Point mutants of a minibinder against a Crp/Fnr family transcriptional regulator

The starting design is a helical minibinder of 68 residues, modelled against a Crp/Fnr family transcriptional regulator from Betaproteobacteria. It meets the target mainly through the end of its first helix, the following loop and its second helix.

Target sequence: MFIDSRSAFQDDPVSLDSGEWLFEAGGMGSVWQLVKGALRLDRNDREGQRFMQIVLPGDLMGLELLAAYPYAYSARAIVPCEARRRPLSGEAERRLALMEGLVQQQRRGQDLVALRTGTAQDRLKHLLLLLAPDDTPWAGEGATCALPTIKDMAAIIDTAPETVSRIFANLKRTQILDTRQRQSASFSLSRLREAEWPSGMTRSDGPQRLAGVTVE

Starting design: MSRVERYAALKAIERNHDLSLNEYEAIERMEDALDAGDVEGARRVMEREVDGFEDPEARRRLRAIFAR

The predicted pose of the binder on its target:
Amino acid sequence: MFIDSRSAFQDDPVSLDSGEWLFEAGGMGSVWQLVKGALRLDRNDREGQRFMQIVLPGDLMGLELLAAYPYAYSARAIVPCEARRRPLSGEAERRLALMEGLVQQQRRGQDLVALRTGTAQDRLKHLLLLLAPDDTPWAGEGATCALPTIKDMAAIIDTAPETVSRIFANLKRTQILDTRQRQSASFSLSRLREAEWPSGMTRSDGPQRLAGVTVE
Amino acid sequence: MSRVERYAALKAIERNHDLSLNEYEAIERMEDALDAGDVEGARRVMEREVDGFEDPEARRRLRAIFAR
Repeated sequence: MFIDSRSAFQDDPVSLDSGEWLFEAGGMGSVWQLVKGALRLDRNDREGQRFMQIVLPGDLMGLELLAAYPYAYSARAIVPCEARRRPLSGEAERRLALMEGLVQQQRRGQDLVALRTGTAQDRLKHLLLLLAPDDTPWAGEGATCALPTIKDMAAIIDTAPETVSRIFANLKRTQILDTRQRQSASFSLSRLREAEWPSGMTRSDGPQRLAGVTVE
Repeated sequence: MSRVERYAALKAIERNHDLSLNEYEAIERMEDALDAGDVEGARRVMEREVDGFEDPEARRRLRAIFAR
């Protein structure tokens, strides 16, 4: 299902169910910012849609429109999402969005590497940490996150659905994960964070906002 | 319907539907029961789990695989 990105003149959020498209490659529209959930950006090729990048809350999509290119990728929700058009009415707003996009691309590039290298278990653990809500305090033992379909998770970490299923079975056996709910997982965030990670795969290395700096 | 045909039909559901983890695991349990030669066990798994599948066509196909 596809949602028309020009359906409103207000900055009201657009809600997407899992599997719905926000926009398609080659189209025109607005620059979007993800408020909640996660999407995948895909490039269409001869064999279908190929996963290129994950989109997380706070991320911008469609910045190539500012350079007069159409959308480079299709954007599809992998969990329930809310997205909002980013107002870019002036040069200052466009400049800020581009600077945010540069920092975002550095972080998503690190995430892409982590999602595509190492063991399949390490790659899936990284995906689960990315999907955990940003506002989950370490003081709680569990986080509940919506899970993508098994095909989406397998495509994101470049493995077979059967491999994803086996990894989840292992995580459930060790009581790190509880998936009794149909479309979500509850897991011990402290246990997941305490698991030994391969070198270079930590979440702590993201860019930080400059405190008290106003660009415009 | 033979055990081999039932297994192939379950695999077709995996290919043709976007399944949640829980849905995929339910189909795996049916497949495991079929691999063990336990068709009635696979049917019992289907009967317990089918109503939890979100896609009505997946539910229909699952019921058809184990229909008497």

Binder residues Glu14, Arg15 and His17 offer backbone hydrogen bonds to target Lys151. In the binder's loop, Asp18 rests against target Thr149, and Leu19 pairs its backbone with that of target Ile150. From the second helix, Leu21 lies against target Phe168 and Thr179, while Tyr24 covers target Ile150, Pro161, Glu162 and Ser165. On the same helix, Asn22 hydrogen-bonds to target Thr179 and Gln181, Glu25 forms a salt bridge with target Lys172, and Glu28 hydrogen-bonds to target Ser165. Further along the binder, the Gly52 backbone and Glu54 hydrogen-bond to target Arg182 and Gln183, respectively.

All structures are computed, and each statement about binding is a prediction drawn from the modelled interface, not a measurement. Each mutant is made from and compared with the working design, the best sequence up to that point.

Tyr24Glu is predicted to diminish binding sharply. The tyrosine ring lies across target Ile150, Pro161, Glu162 and Ser165, whereas the glutamate mutant cannot be placed reliably on the target. A likely reason is that glutamate removes a broad surface from a partly nonpolar patch and brings negative charge near target Glu162.

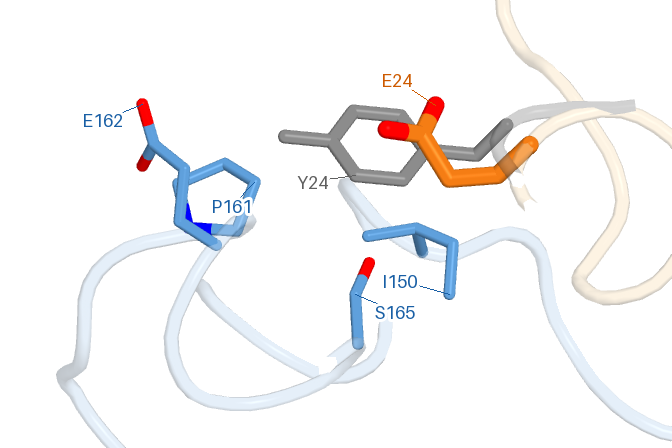
Tyr24Glu, with the old side chain in gray, the new one in orange and target Ile150, Pro161, Glu162 and Ser165 in blue. Throughout, dashed lines are the polar contacts of just the one model drawn; only those that persist from model to model count as bonds in the text.

With Glu25Gln, the modelled interface improves. The salt bridge to target Lys172 gives way to hydrogen bonds with the backbone and side chain of target Ser165, and binder Glu14 loses its backbone bond to target Lys151. An amide can donate hydrogen bonds as well as accept them, which may suit this site better than a carboxylate does. Gln25 enters the working design.

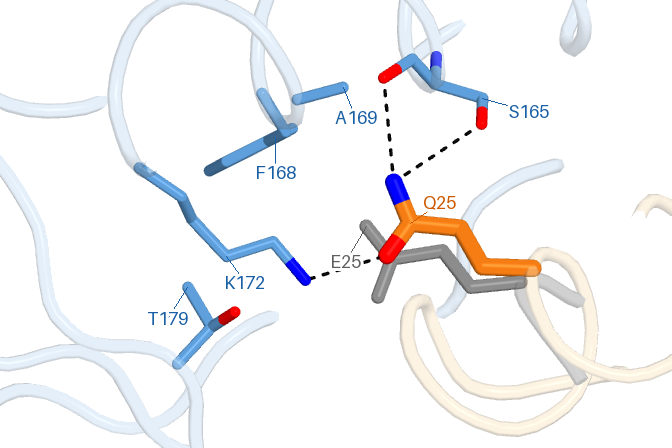
Glu25Gln beside target Ser165, Phe168, Ala169, Lys172 and Thr179.

Leu21Pro is predicted to be very harmful. Leucine sits against target Phe168 and Thr179, but with proline no dependable binding arrangement emerges. Proline has less nonpolar reach and lacks a backbone amide hydrogen, so it may both weaken the packing and disturb the second helix.

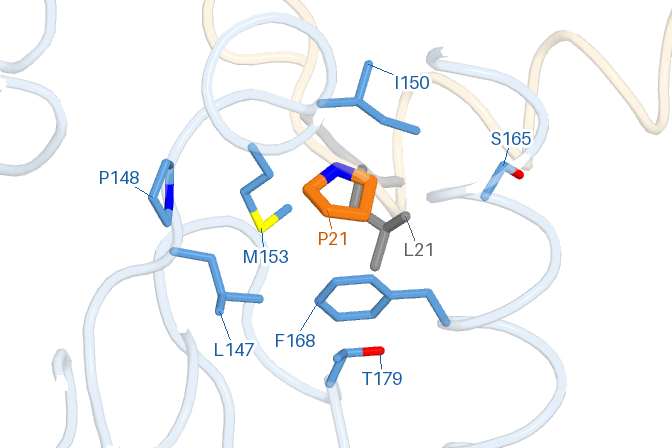
Leu21Pro with nearby target residues, including Leu147, Ile150, Phe168 and Thr179.

For Tyr24Ile, predicted binding is greatly reduced. The tyrosine's contacts around target Ile150 and Pro161 give way to an uncertain placement of the binder. Hydrophobicity alone appears insufficient here, perhaps because a short, branched side chain cannot span the surface that a flat ring covers.

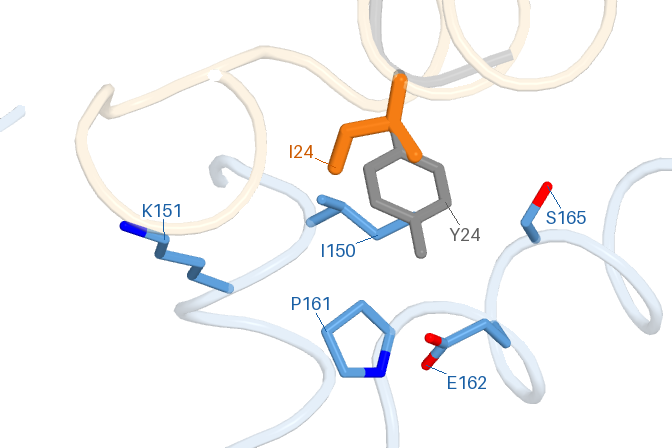
Tyr24Ile laid onto the earlier design's pose, with target Ile150, Lys151, Pro161, Glu162 and Ser165.

Asp18Gly leaves predicted binding essentially unchanged. In the working design, the aspartate forms a salt bridge with target Lys151, while glycine only grazes target Thr149. Binder His17 also loses its backbone bond to target Lys151, and binder Tyr24 its packing against target Glu162. These contacts may be dispensable, or glycine's backbone freedom may offset their loss. Asp18 is retained.

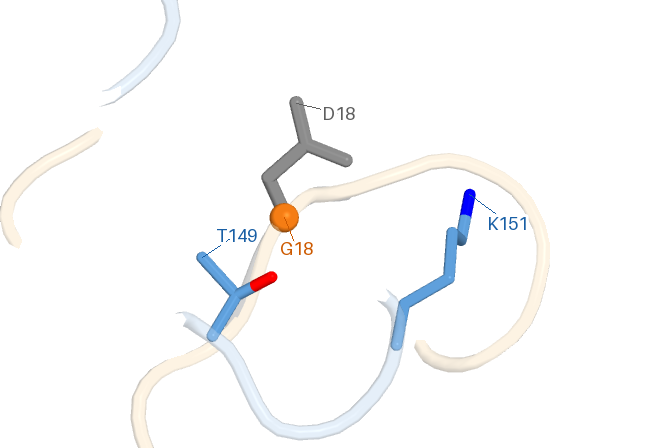
Asp18Gly beside target Thr149 and Lys151.

The modelled interface deteriorates severely with Tyr24Arg. Where tyrosine covers target Ile150, Pro161, Glu162 and Ser165, arginine yields no trustworthy complex. Although it could in principle pair with target Glu162, its flexible, charged side chain seems a poor substitute for an aromatic ring.

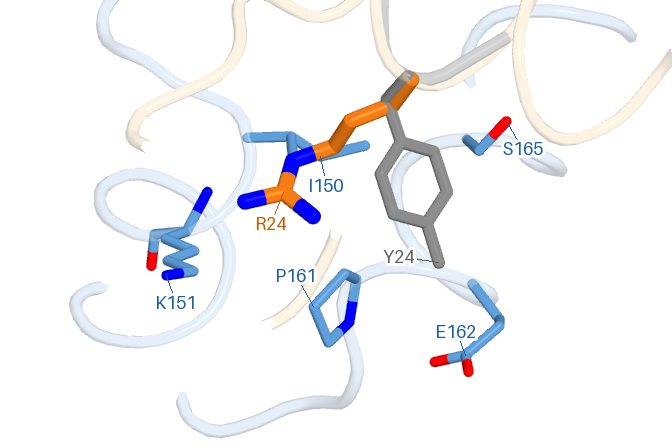
Tyr24Arg superimposed on the earlier design's pose, with target Ile150, Lys151, Pro161, Glu162 and Ser165.

Asn22Gln is predicted to diminish binding. Asparagine hydrogen-bonds to the backbone of target Thr179. Glutamine, one methylene longer, reaches the backbones of target Thr179, Gln181, Gln183 and Ser184 and leans on target Arg182. This richer set of contacts does not explain the result, though ordering a more flexible side chain may carry a cost.

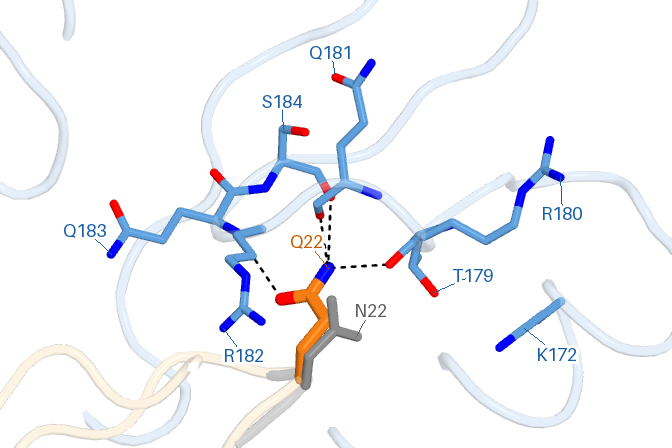
Asn22Gln with target Lys172 and the stretch from Thr179 to Ser184.

Asn16Asp is predicted to be helpful. Both side chains, near the end of the first helix, make only marginal contact with target Lys151, so direct contacts do not account for the gain. Longer-range attraction between the new negative charge and that lysine is one possibility. Asp16 is carried forward alongside Gln25.

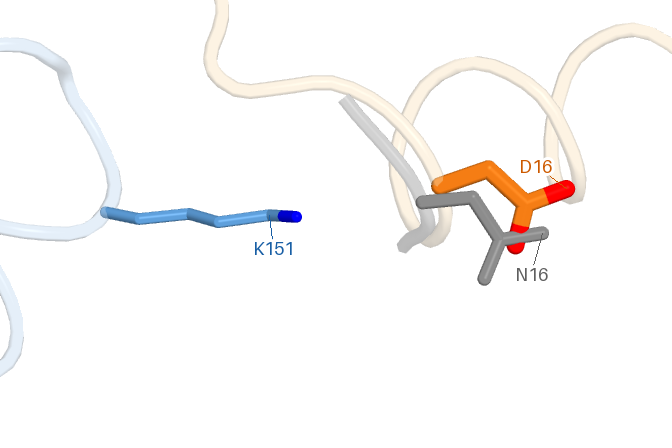
Asn16Asp beside target Lys151.

With Leu19Ala, predicted binding is strongly reduced. Leucine and alanine make the same backbone-to-backbone hydrogen bond with target Ile150, leaving the loss unexplained by contacts with the target. The larger side chain may support the binder's own structure and hold the loop in shape for that pairing.

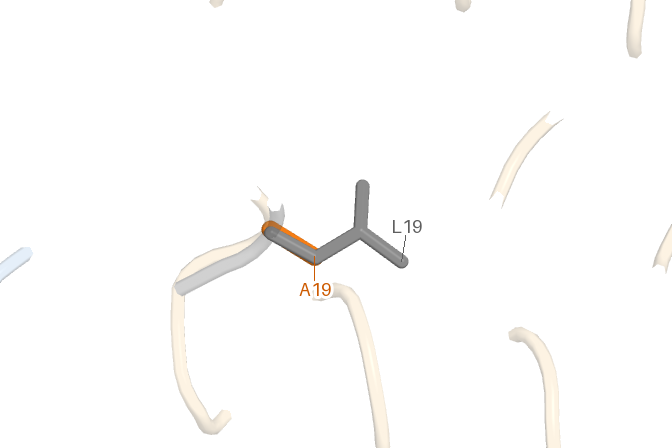
Leu19Ala, with no target residue close enough to be drawn.

Asp18Thr causes the modelled interface to deteriorate greatly. Aspartate pairs with target Lys151, while the threonine mutant has no well-defined position on the target. Because glycine is tolerated here, loss of the salt bridge is unlikely to be the whole cause. The loop may need a backbone conformation that aspartate and glycine adopt readily and beta-branched threonine resists.

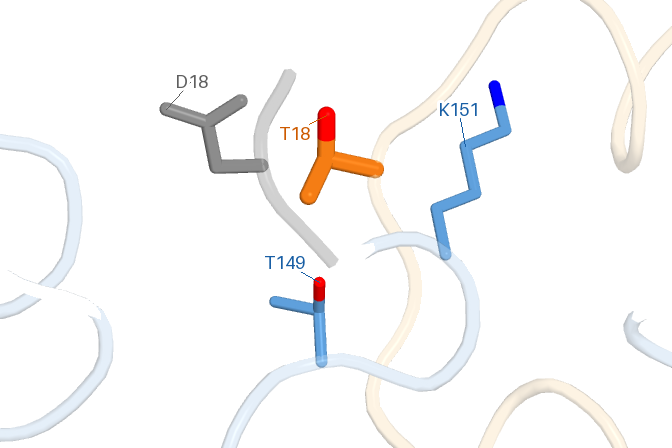
Asp18Thr beside target Thr149 and Lys151.

Asp16Tyr is predicted to be harmful. Tyrosine, like aspartate, only brushes target Lys151, so the contacts again offer no explanation. Aspartate fares better than both neutral residues at this position, which is consistent with a benefit from negative charge.

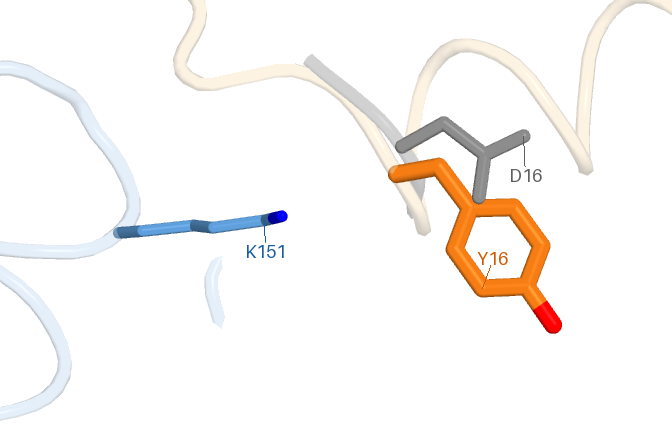
Asp16Tyr beside target Lys151.

Glu14Lys is predicted to boost binding. In the working design, the glutamate makes a backbone hydrogen bond to target Lys151 but holds its negative charge close to target Glu162. The lysine has only glancing contact with target Lys151. Relief of charge repulsion plausibly outweighs the lost hydrogen bond. Lys14 joins Asp16 and Gln25 in the working design.

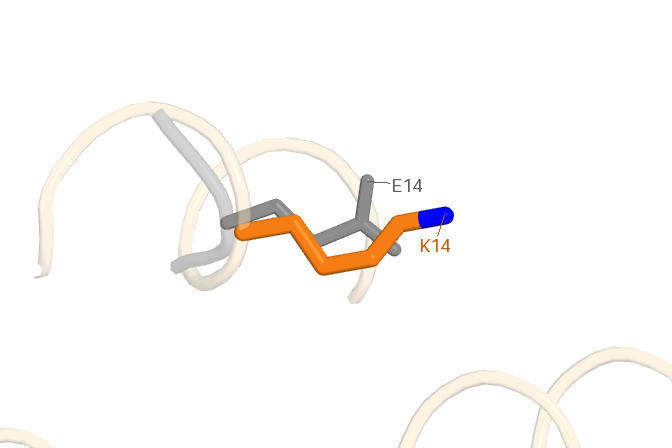
Glu14Lys, with no target residue near enough to be shown.

Glu54Leu is predicted to be harmless, though it brings no gain. In the working design, this loop glutamate scarcely reaches target Gln183, and the same holds for leucine. The position seems too peripheral for the difference between a charged and a nonpolar side chain to matter. Glu54 stays.

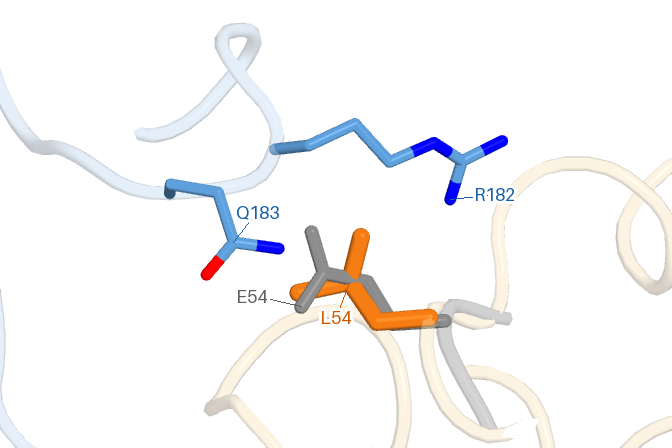
Glu54Leu beside target Arg182 and Gln183.

For Tyr24Trp, predicted binding is about the same. Tryptophan keeps the packing against target Ile150, Pro161 and Glu162 but lacks tyrosine's contact with Ser165 and hydrogen bond to Glu162. Elsewhere, binder Lys14 gains a backbone bond to target Lys151, while binder Asp18 loses its salt bridge to that residue. Taken with the glutamate, isoleucine and arginine mutants, this suggests that the aromatic face matters more than the hydroxyl. The working design keeps Tyr24.

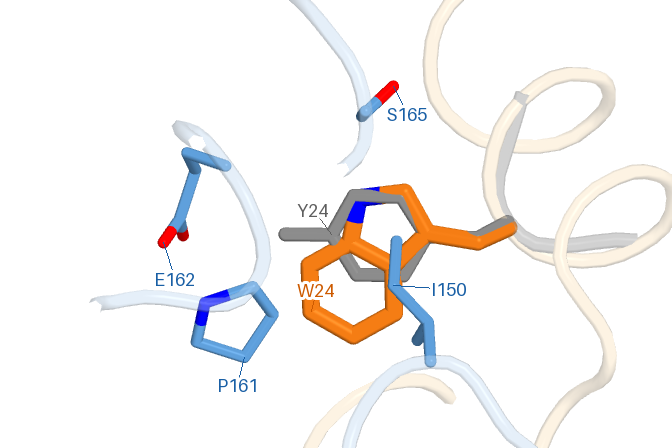
Tyr24Trp with target Ile150, Pro161, Glu162 and Ser165.

Leu21Arg is predicted to diminish binding drastically. Leucine nestles against target Phe168 and Thr179, whereas the arginine mutant finds no convincing fit. Burying a long, charged side chain in these largely nonpolar surroundings is probably costly. Together with the proline result, this points to a need for a hydrophobic residue that suits a helix.

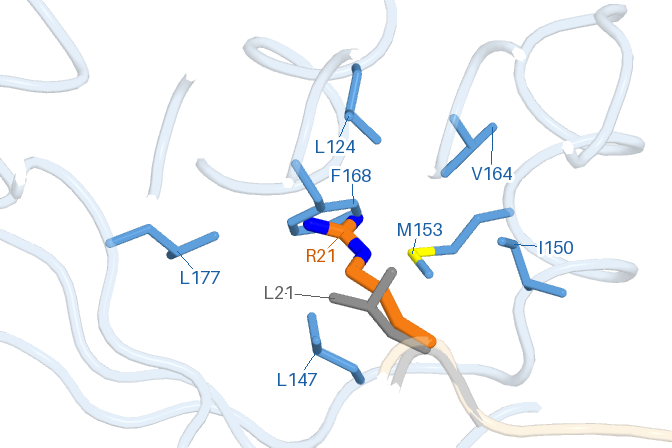
Leu21Arg laid onto the earlier design's pose, with target residues including Leu147, Ile150, Met153, Val164 and Phe168.

With Asn22His, the modelled interface holds roughly level. Asparagine's hydrogen bonds to the backbones of target Thr179 and Gln181 are exchanged for a hydrogen bond and packing with target Arg182, and binder Leu21 gains contact with target Leu147. This target loop apparently accepts more than one polar arrangement, and histidine may fare better than glutamine because it is less flexible. Asn22 is kept.

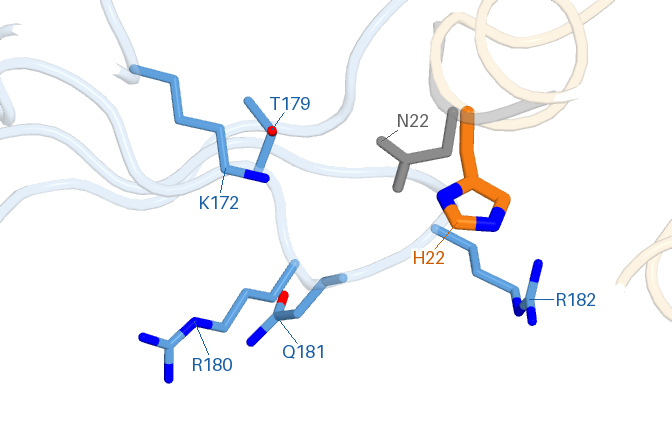
Asn22His with target Lys172, Thr179, Arg180, Gln181 and Arg182.

The best design overall is Glu14Lys+Asn16Asp+Glu25Gln, whose predicted binding is greatly improved over that of the starting design. Its interface is modelled with confidence, and in it binder Gln25 hydrogen-bonds to target Lys172 as well as Ser165.

Final design: MSRVERYAALKAIKRDHDLSLNEYQAIERMEDALDAGDVEGARRVMEREVDGFEDPEARRRLRAIFAR

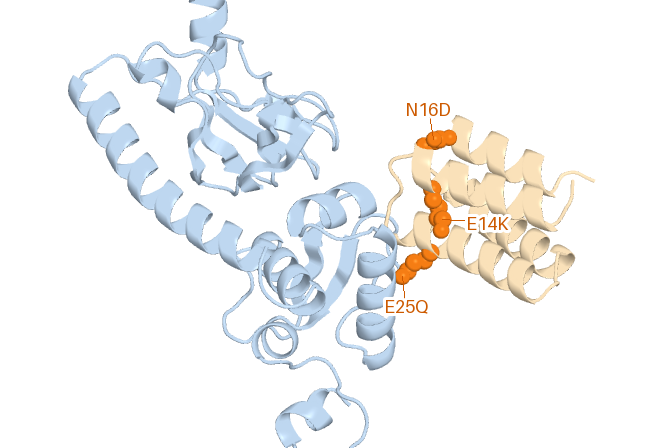
The whole final complex, with the target in pale blue, the binder in pale orange and the side chains from Glu14Lys+Asn16Asp+Glu25Gln as orange spheres.

Against this target, the predictions favor an interface carried by the binder's second helix, with leucine at position 21 against target Phe168 and Thr179, and tyrosine or tryptophan at 24 over target Ile150 and Pro161. Around these, they favor glutamine at 25 facing target Ser165, and asparagine or histidine at 22 beside the target loop from Thr179 to Arg182. The binder's preceding loop does best with leucine at 19, where its backbone pairs with target Ile150, and aspartate or glycine at 18. Charge appears to matter even with little direct contact: lysine is preferred to glutamate at 14, near target Glu162, and aspartate is preferred at 16, near target Lys151. Binder position 54 accepts glutamate or leucine. The predictions argue most strongly against glutamate, isoleucine or arginine at 24, proline or arginine at 21, alanine at 19 and threonine at 18, and they also disfavor glutamine at 22 and tyrosine at 16.